Researcher: The binder covers a stretch of strand and a neighbouring helix on a DUF1508 domain-containing protein from Burkholderiales, and reaches the target's C-terminal tail.

Target: MIVRFNIDPFEDGQFEYRVTHEGEDLFADAGLSGIEECIAAATDGLGRDAVAAEVAYKGIVSGTYALASLALVSAQIAEHALQTTTAIEEVSHTRDADS

Starting 94-residue minibinder: SKDEILEILRIVLKLAEDFLEDYDPDLGEDYNEIFELLLEFLDKYKGFKLVKYLAEYVENMKENVKNGEEFVELLGAFARMLKQTIEIIEERSQ

This is the structural model for those sequences.
Amino acid sequence: MIVRFNIDPFEDGQFEYRVTHEGEDLFADAGLSGIEECIAAATDGLGRDAVAAEVAYKGIVSGTYALASLALVSAQIAEHALQTTTAIEEVSHTRDADS
Amino acid sequence: SKDEILEILRIVLKLAEDFLEDYDPDLGEDYNEIFELLLEFLDKYKGFKLVKYLAEYVENMKENVKNGEEFVELLGAFARMLKQTIEIIEERSQ
């Protein structure tokens, strides 16, 4: 089973996550201090049937990762998620003449 | 520019889809060469931040893929991610 970690800003510098599979909510939490903390908490909550997770920040998917990667390099995955979302937001606001 | 980035993304998507169509894990084909070809293209355009981050993600896939079945799964996920990225950029620009 491949799940999705849906990570979003919550309130004043806090974050929330929802873990879904095929659009069905499996579990969620809020009030976390960062994207990495959301990845770590979501990974800890996975049942034995989950083998990988797709990481999405603000609705933008940045990658699909095996459980081992989610546990070992959560900081790198979080940074990449932030970078990818930020880059896509910047491209969306860039004038066509400026690349 | 946005148009240049979209063109690059469409080319990478086309490459990924073509490799997925042609690759057969049951024949034991070498997927490392496919990663090298994808990276060769992306490296030309690393001046764009988004392309740089995509190249870093593809490097990560190459380092972690264990077999041809996992390769097909991860490259398929990459293609779906590219489709979503293109759609988001187009939608938010209109």
């Amino acid at each position: 089973m491949i799940v999705r970690f849906n990570i979003d800003p919550f309130e004043d510098g806090q974050f929330e996550y929802r873990v879904t599979h095929e659009g069905e909510d499996l579990f969620a939490d809020a009030g976390l201090s960062g994207i990495e903390e959301c990845i770590a908490a979501a990974t800890d909550g996975l049942g034995r049937d989950a083998v990988a997770a797709e990481v999405a920040y603000k609705g933008i998917v940045s990658g699909t990762y095996a459980l081992a990667s989610l546990a070992l390099v959560s900081a790198q995955i979080a940074e990449h998620a932030l970078q990818t979302t930020t880059a896509i937001e910047e491209v969306s606001h860039t004038r066509d003449a400026d690349s | 520019s946005k148009d240049e980035i979209l063109e690059i993304l469409r080319i990478v998507l086309k490459l990924a889809e073509d490799f997925l169509e042609d690759y057969d894990p049951d024949l034991g084909e070498d997927y490392n060469e496919i990663f090298e070809l994808l990276l060769e293209f992306l490296d030309k355009y690393k001046g764009f931040k988004l392309v740089k981050y995509l190249a870093e993600y593809v490097e990560n896939m190459k380092e972690n893929v264990k077999n041809g079945e996992e390769f097909v799964e991860l490259l398929g996920a990459f293609a779906r991610m590219l489709k979503q990225t293109i759609e988001i950029i187009e939608e938010r620009s209109q």

How do they fit together?

Modeller: Binder helices 3 and 4 lie over the target's strand from Ile60 to Tyr65 and its helix from Gln83 to Ser92. The binder's N-terminus meets target Asp96 and Ser99. All structures and outcomes here are computer predictions, not measurements.

Researcher: Would you expect Leu50Met/Glu56Arg to destabilise the complex?

Modeller: Yes, it is likely much less stable. Binder Leu50 rests against target Ala87 and Ile88, while Glu56 only grazes target Gln83. The mutant has no reliable placement, so the more flexible methionine and the reversed charge cannot be judged separately.

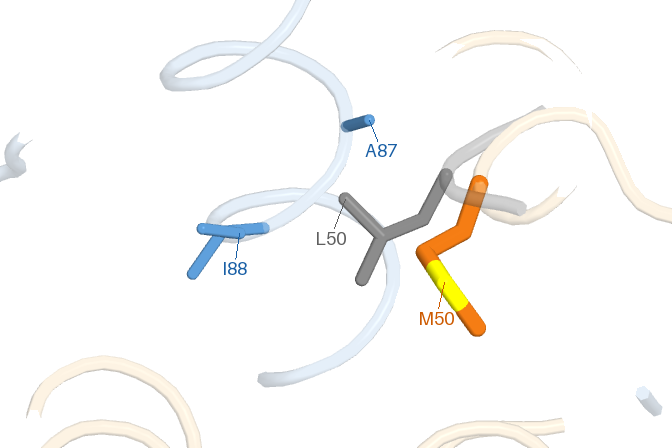
Leu50Met, overlaid on the starting pose, near target Ala87 and Ile88, with the old side chain gray, the new one orange and target residues blue. The close-ups each come from a single predicted structure, whose polar contacts are dashed; the text goes by what most predictions agree on, which may be fewer bonds.

Researcher: How does Lys2Arg/Lys49Leu affect affinity?

Modeller: Predicted affinity drops sharply. Binder Lys2 forms a salt bridge with target Asp96, as Lys49 does with target Glu90. Arginine keeps the charge and leucine removes it, but without a dependable pose the cause is unclear.

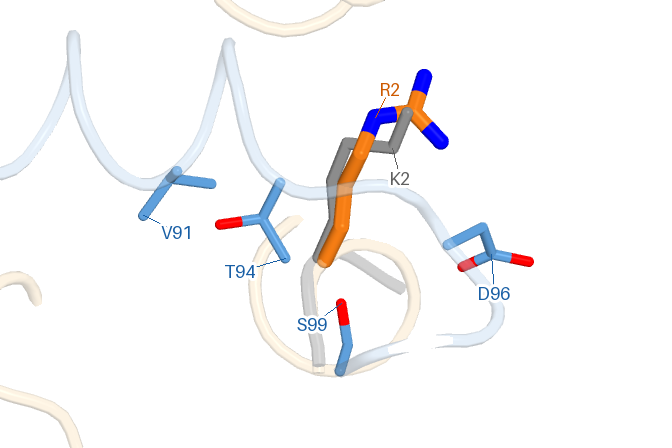
Lys2Arg near target Val91, Thr94, Asp96 and Ser99.

Researcher: Should Ser1Met/Tyr57His help the binder engage?

Modeller: No, it should hinder engagement greatly. Methionine loses the binder serine's hydrogen bonds to target Asp96 and Ser99. Histidine keeps the tyrosine's contacts with target Gly63, Thr64 and Tyr65, though its smaller, more polar ring may cover them less well.

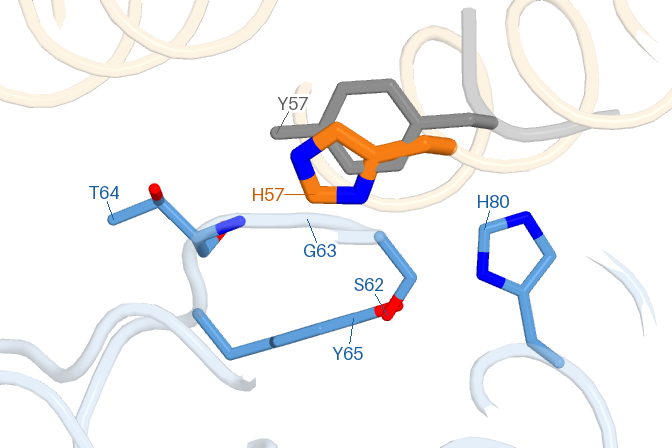
Tyr57His beside target Gly63, Thr64 and Tyr65.

Researcher: Does binding rise after Ser1Tyr/Ala77Asn?

Modeller: No, predicted binding falls steeply. Both enlarge small binder residues, Ser1 by the target's tail and Ala77 against target Thr64. Crowding is possible, but no trustworthy pose emerges to show it.

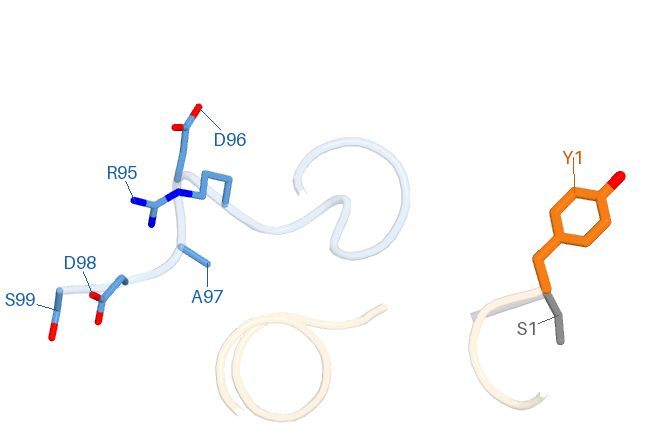
Ser1Tyr by the target's tail, Arg95 to Ser99.

Researcher: Does Ser1Met/Arg92Leu make a better binder?

Modeller: No, a far worse one in the prediction. Binder Ser1 gives up its hydroxyl, and Arg92, which lies against target Ser92, its charge. The mutant's position on the target is uncertain, so contacts offer no explanation.

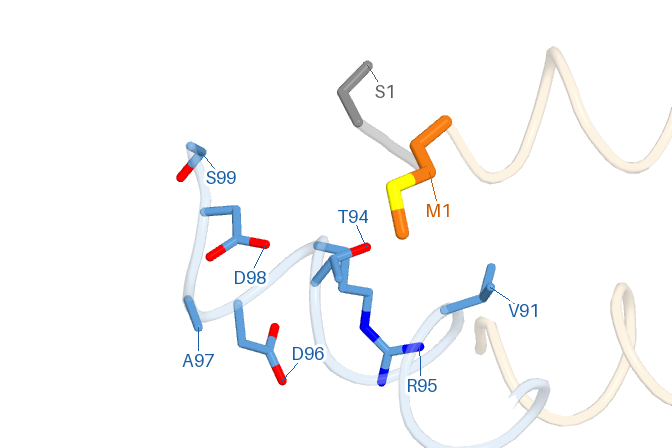
Ser1Met near target Asp96 and Ser99.

Researcher: Would Lys2Met/Asn64Gln destabilise the complex?

Modeller: Yes, probably severely. Methionine still touches target Val91 but cannot form the salt bridge to Asp96. Binder Gln64 reaches further than asparagine and hydrogen-bonds to the backbone of target Thr64 and Ala66, evidently without compensating.

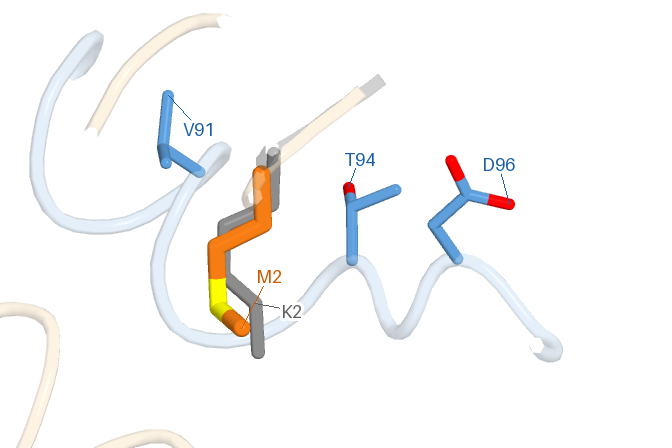
Lys2Met near target Val91, Thr94 and Asp96.

Researcher: What does Glu4Asn/Ala77Asn do to affinity?

Modeller: Computed affinity decreases greatly. Binder Glu4 only brushes target Ser99. This mutant shares Ala77Asn with an earlier one and likewise finds no convincing pose, hinting that an amide fits poorly against target Thr64.

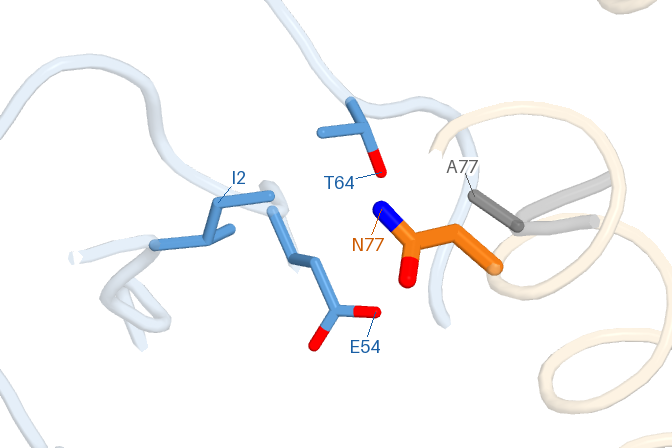
Ala77Asn near target Ile2, Glu54 and Thr64.

Researcher: Would Lys49Phe/Leu74Phe help engagement?

Modeller: No, it should be a major hindrance. Binder Phe74 reaches target Ile2, Ala52 and Thr64, where leucine hardly made contact. However, Phe49 loses the salt bridge to target Glu90 and gains nothing, while binder Tyr57 loses its backbone hydrogen bond to target Thr64 and its contact with Tyr65.

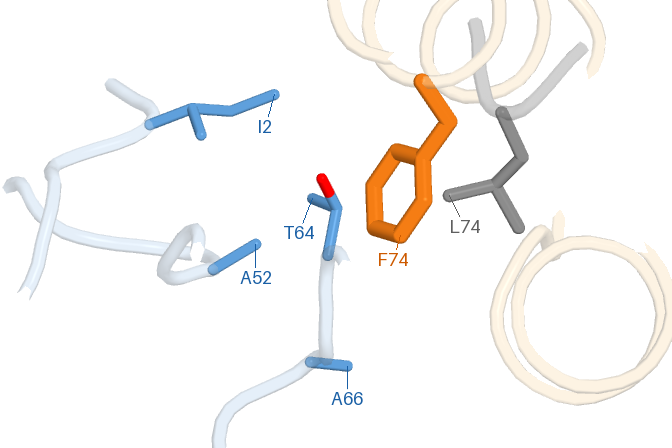
Leu74Phe among target Ile2, Ala52, Thr64 and Ala66.

Researcher: Does binding rise with Asn64Ile/Ile89Leu?

Modeller: No, it is predicted to fall a long way. Binder Ile64 gains contact with target Tyr65 and Ala66, and Leu89 adds target Ser92 to Val91. Some contacts with the target's tail disappear, but that hardly explains so large a drop.

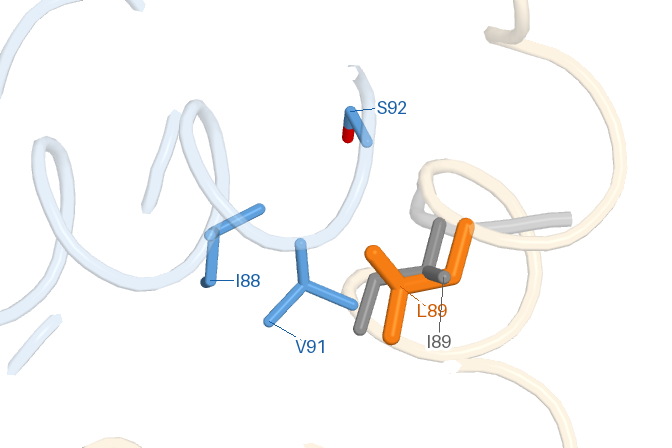
Ile89Leu near target Ile88, Val91 and Ser92.

Researcher: Is Ser1Glu/Met81Leu a better binder?

Modeller: No, it is predicted to be worse, though by less than the earlier mutants. Binder Leu81 keeps methionine's contacts with target Val61 and Ser62. Glu1 loses serine's hold on the tail, possibly repelled by target Asp96.

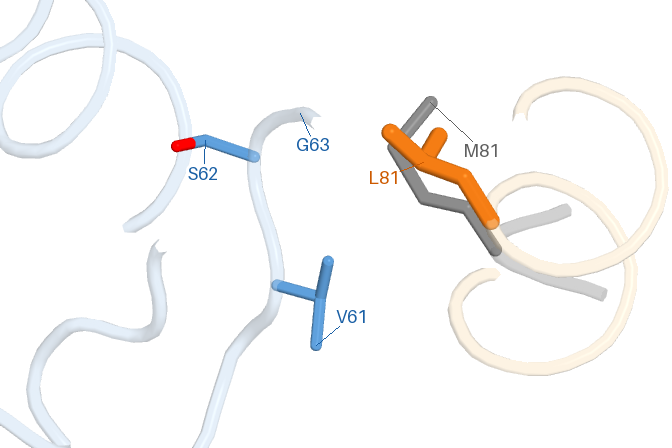
Met81Leu beside target Val61, Ser62 and Gly63.

Researcher: Would you expect Asn64Asp/Thr85Asp to destabilise the complex?

Modeller: Yes, it is likely heavily destabilised. Binder Asp64 gains hydrogen bonds to target Ala66 and Ser69, but Tyr57 loses contact with target Tyr65. Binder Asp85 replaces threonine against the hydrophobic target Ile88, where shielding a charge from water may be costly.

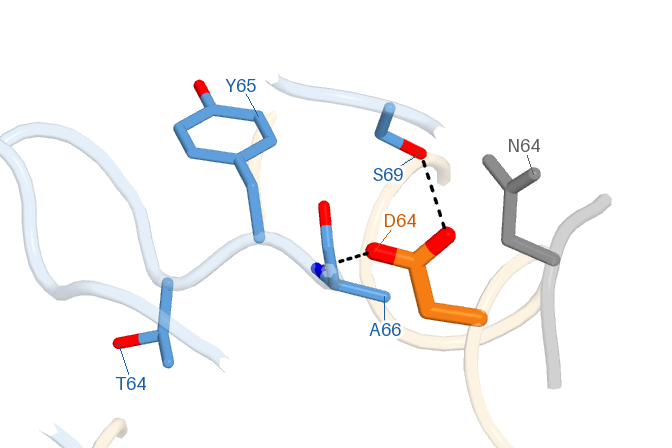
Asn64Asp near target Thr64, Tyr65, Ala66 and Ser69.

Researcher: Evaluate the effect of Glu4Thr/Arg92Trp on affinity.

Modeller: Expected affinity is much lower. Binder Glu4 has little contact to lose, and a rigid tryptophan may fit against target Ser92 less easily than arginine. No credible pose is available to check that.

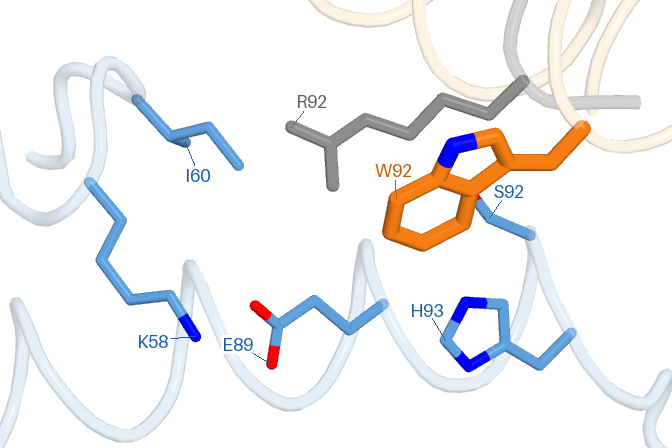
Arg92Trp near target Lys58, Ile60, Glu89 and Ser92.

Researcher: Should Asn60Tyr/Leu74Phe help the binder engage?

Modeller: Yes, it should help, and it replaces the starting design as the current lead. Both original side chains only skim the target. Binder Tyr60 now lies against target Tyr65 and Ser69, hydrogen-bonding to Ser69 and the Ala66 backbone, while Phe74 covers target Thr64, Tyr65 and Ala66. The rings plausibly fill unused space, though neither can take sole credit. The gain comes despite binder Ser1 leaving target Asp96.

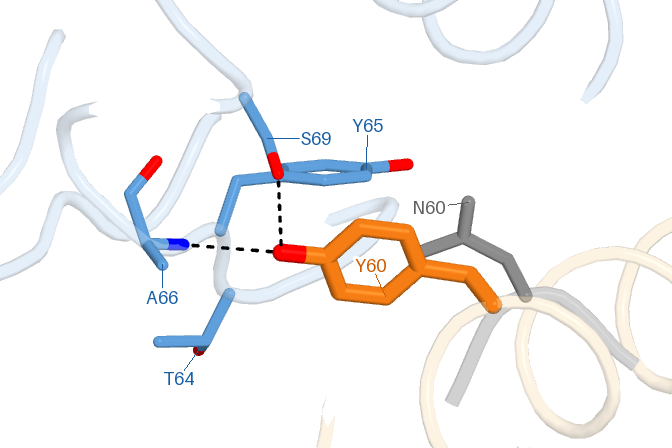
Asn60Tyr beside target Thr64, Tyr65, Ala66 and Ser69.

Researcher: From that lead, does binding rise after Tyr57Arg/Phe74Glu?

Modeller: No, modelled binding plunges. Binder Arg57 hydrogen-bonds to target Thr64 and Tyr65 but lacks tyrosine's packing. Glu74 scarcely reaches target Thr64, and Tyr60 loses its bond to target Ala66. This patch seems to prefer broad rings to charges.

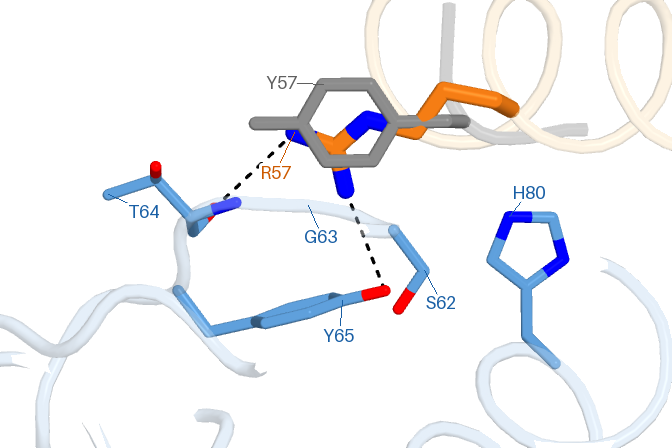
Tyr57Arg beside target Gly63, Thr64 and Tyr65.

Researcher: Does Ala77Val/Arg92Met make a better binder?

Modeller: No, the prediction is far worse. In the current lead, binder Ala77 lightly touches target Thr64 and Arg92 meets target Ser92. As with asparagine at 77, no reliable pose appears, suggesting limited room there, although Arg92Met could contribute.

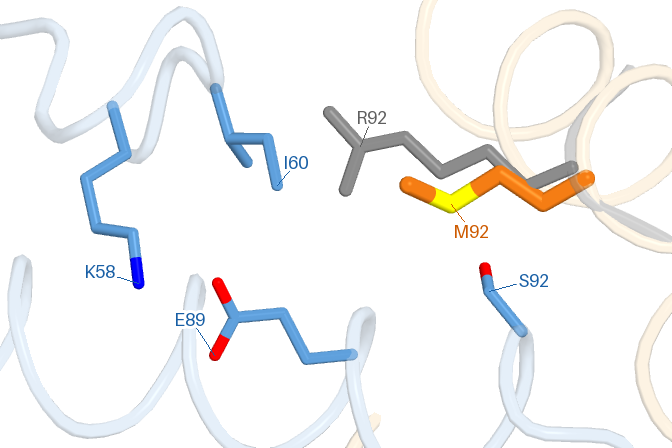
Arg92Met near target Lys58, Ile60, Glu89 and Ser92.

Researcher: Would Lys2Arg/Tyr53Leu destabilise the complex?

Modeller: No, it is likely stabilised, and this becomes the current lead. Binder Arg2 keeps lysine's contact with target Val91 and adds hydrogen bonds involving target Thr94 and Ser99. Leu53 packs against target His80 and Gln83, where tyrosine covered Gln83 and Ala87. Binder Lys49 trades its salt bridge with target Glu90 for contact with Ala87. Either a better-held tail or a snugger fit on the helix could explain the gain.

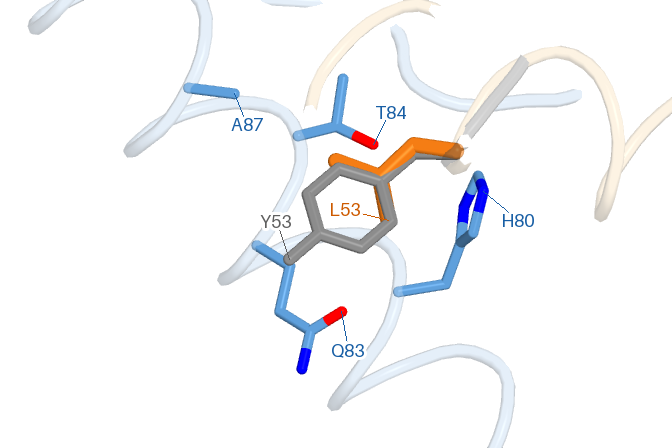
Tyr53Leu near target His80, Gln83, Thr84 and Ala87.

Researcher: How does Glu73Gln/Arg92Leu affect affinity?

Modeller: There is no discernible effect on predicted affinity, so the current lead stays. Binder Gln73 gains a contact with target Ile2 that glutamate lacks, and Leu92 meets target Ser92 as arginine does. A charge at 92 seems dispensable here.

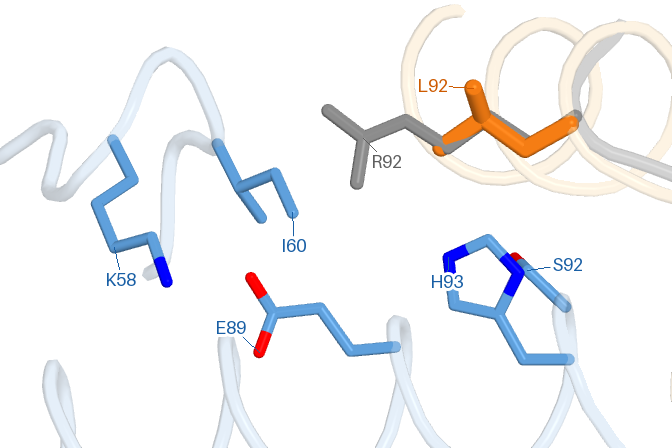
Arg92Leu near target Lys58, Ile60, Glu89 and Ser92.

Researcher: Which design comes out best overall?

Modeller: The one carrying Lys2Arg/Tyr53Leu/Asn60Tyr/Leu74Phe, which is predicted to improve on the start and has a confidently modelled interface.

Final sequence: SRDEILEILRIVLKLAEDFLEDYDPDLGEDYNEIFELLLEFLDKYKGFKLVKLLAEYVEYMKENVKNGEEFVEFLGAFARMLKQTIEIIEERSQ

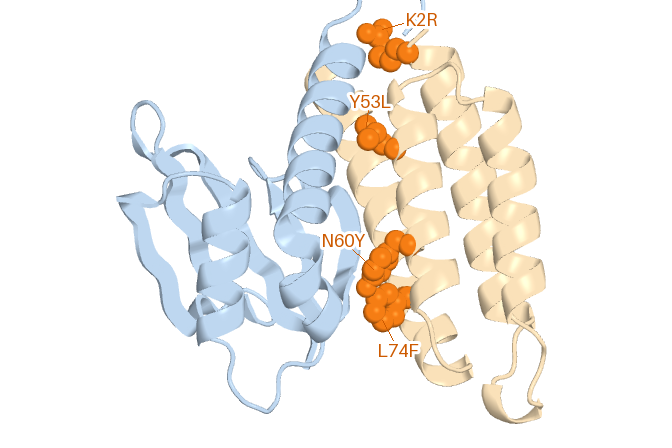
The final complex, with the target pale blue, the binder pale orange and side chains that differ from the start as orange spheres.

Researcher: What does this target want from a binder?

Modeller: The predictions favor aromatic rings at binder positions 57, 60 and 74, covering target Gly63 to Ser69 and, through the tyrosines, hydrogen-bonding to its exposed backbone. Binder Met81 and Gln84 continue that cover to target Val61. Along the target helix, they favor uncharged packing from binder Leu50, Leu53, Thr85, Ile5 and Ile89, with Lys49 retained and Arg2 reaching the tail.

They argue against enlarging binder Ala77, placing charges at 57, 74 or 85, and replacing Ser1 or Asn64, even when a replacement at 64 adds contacts. Those cautions are tentative because mutations always come in pairs: Lys2Arg and Leu74Phe each appear in both a much worse mutant and an improved one.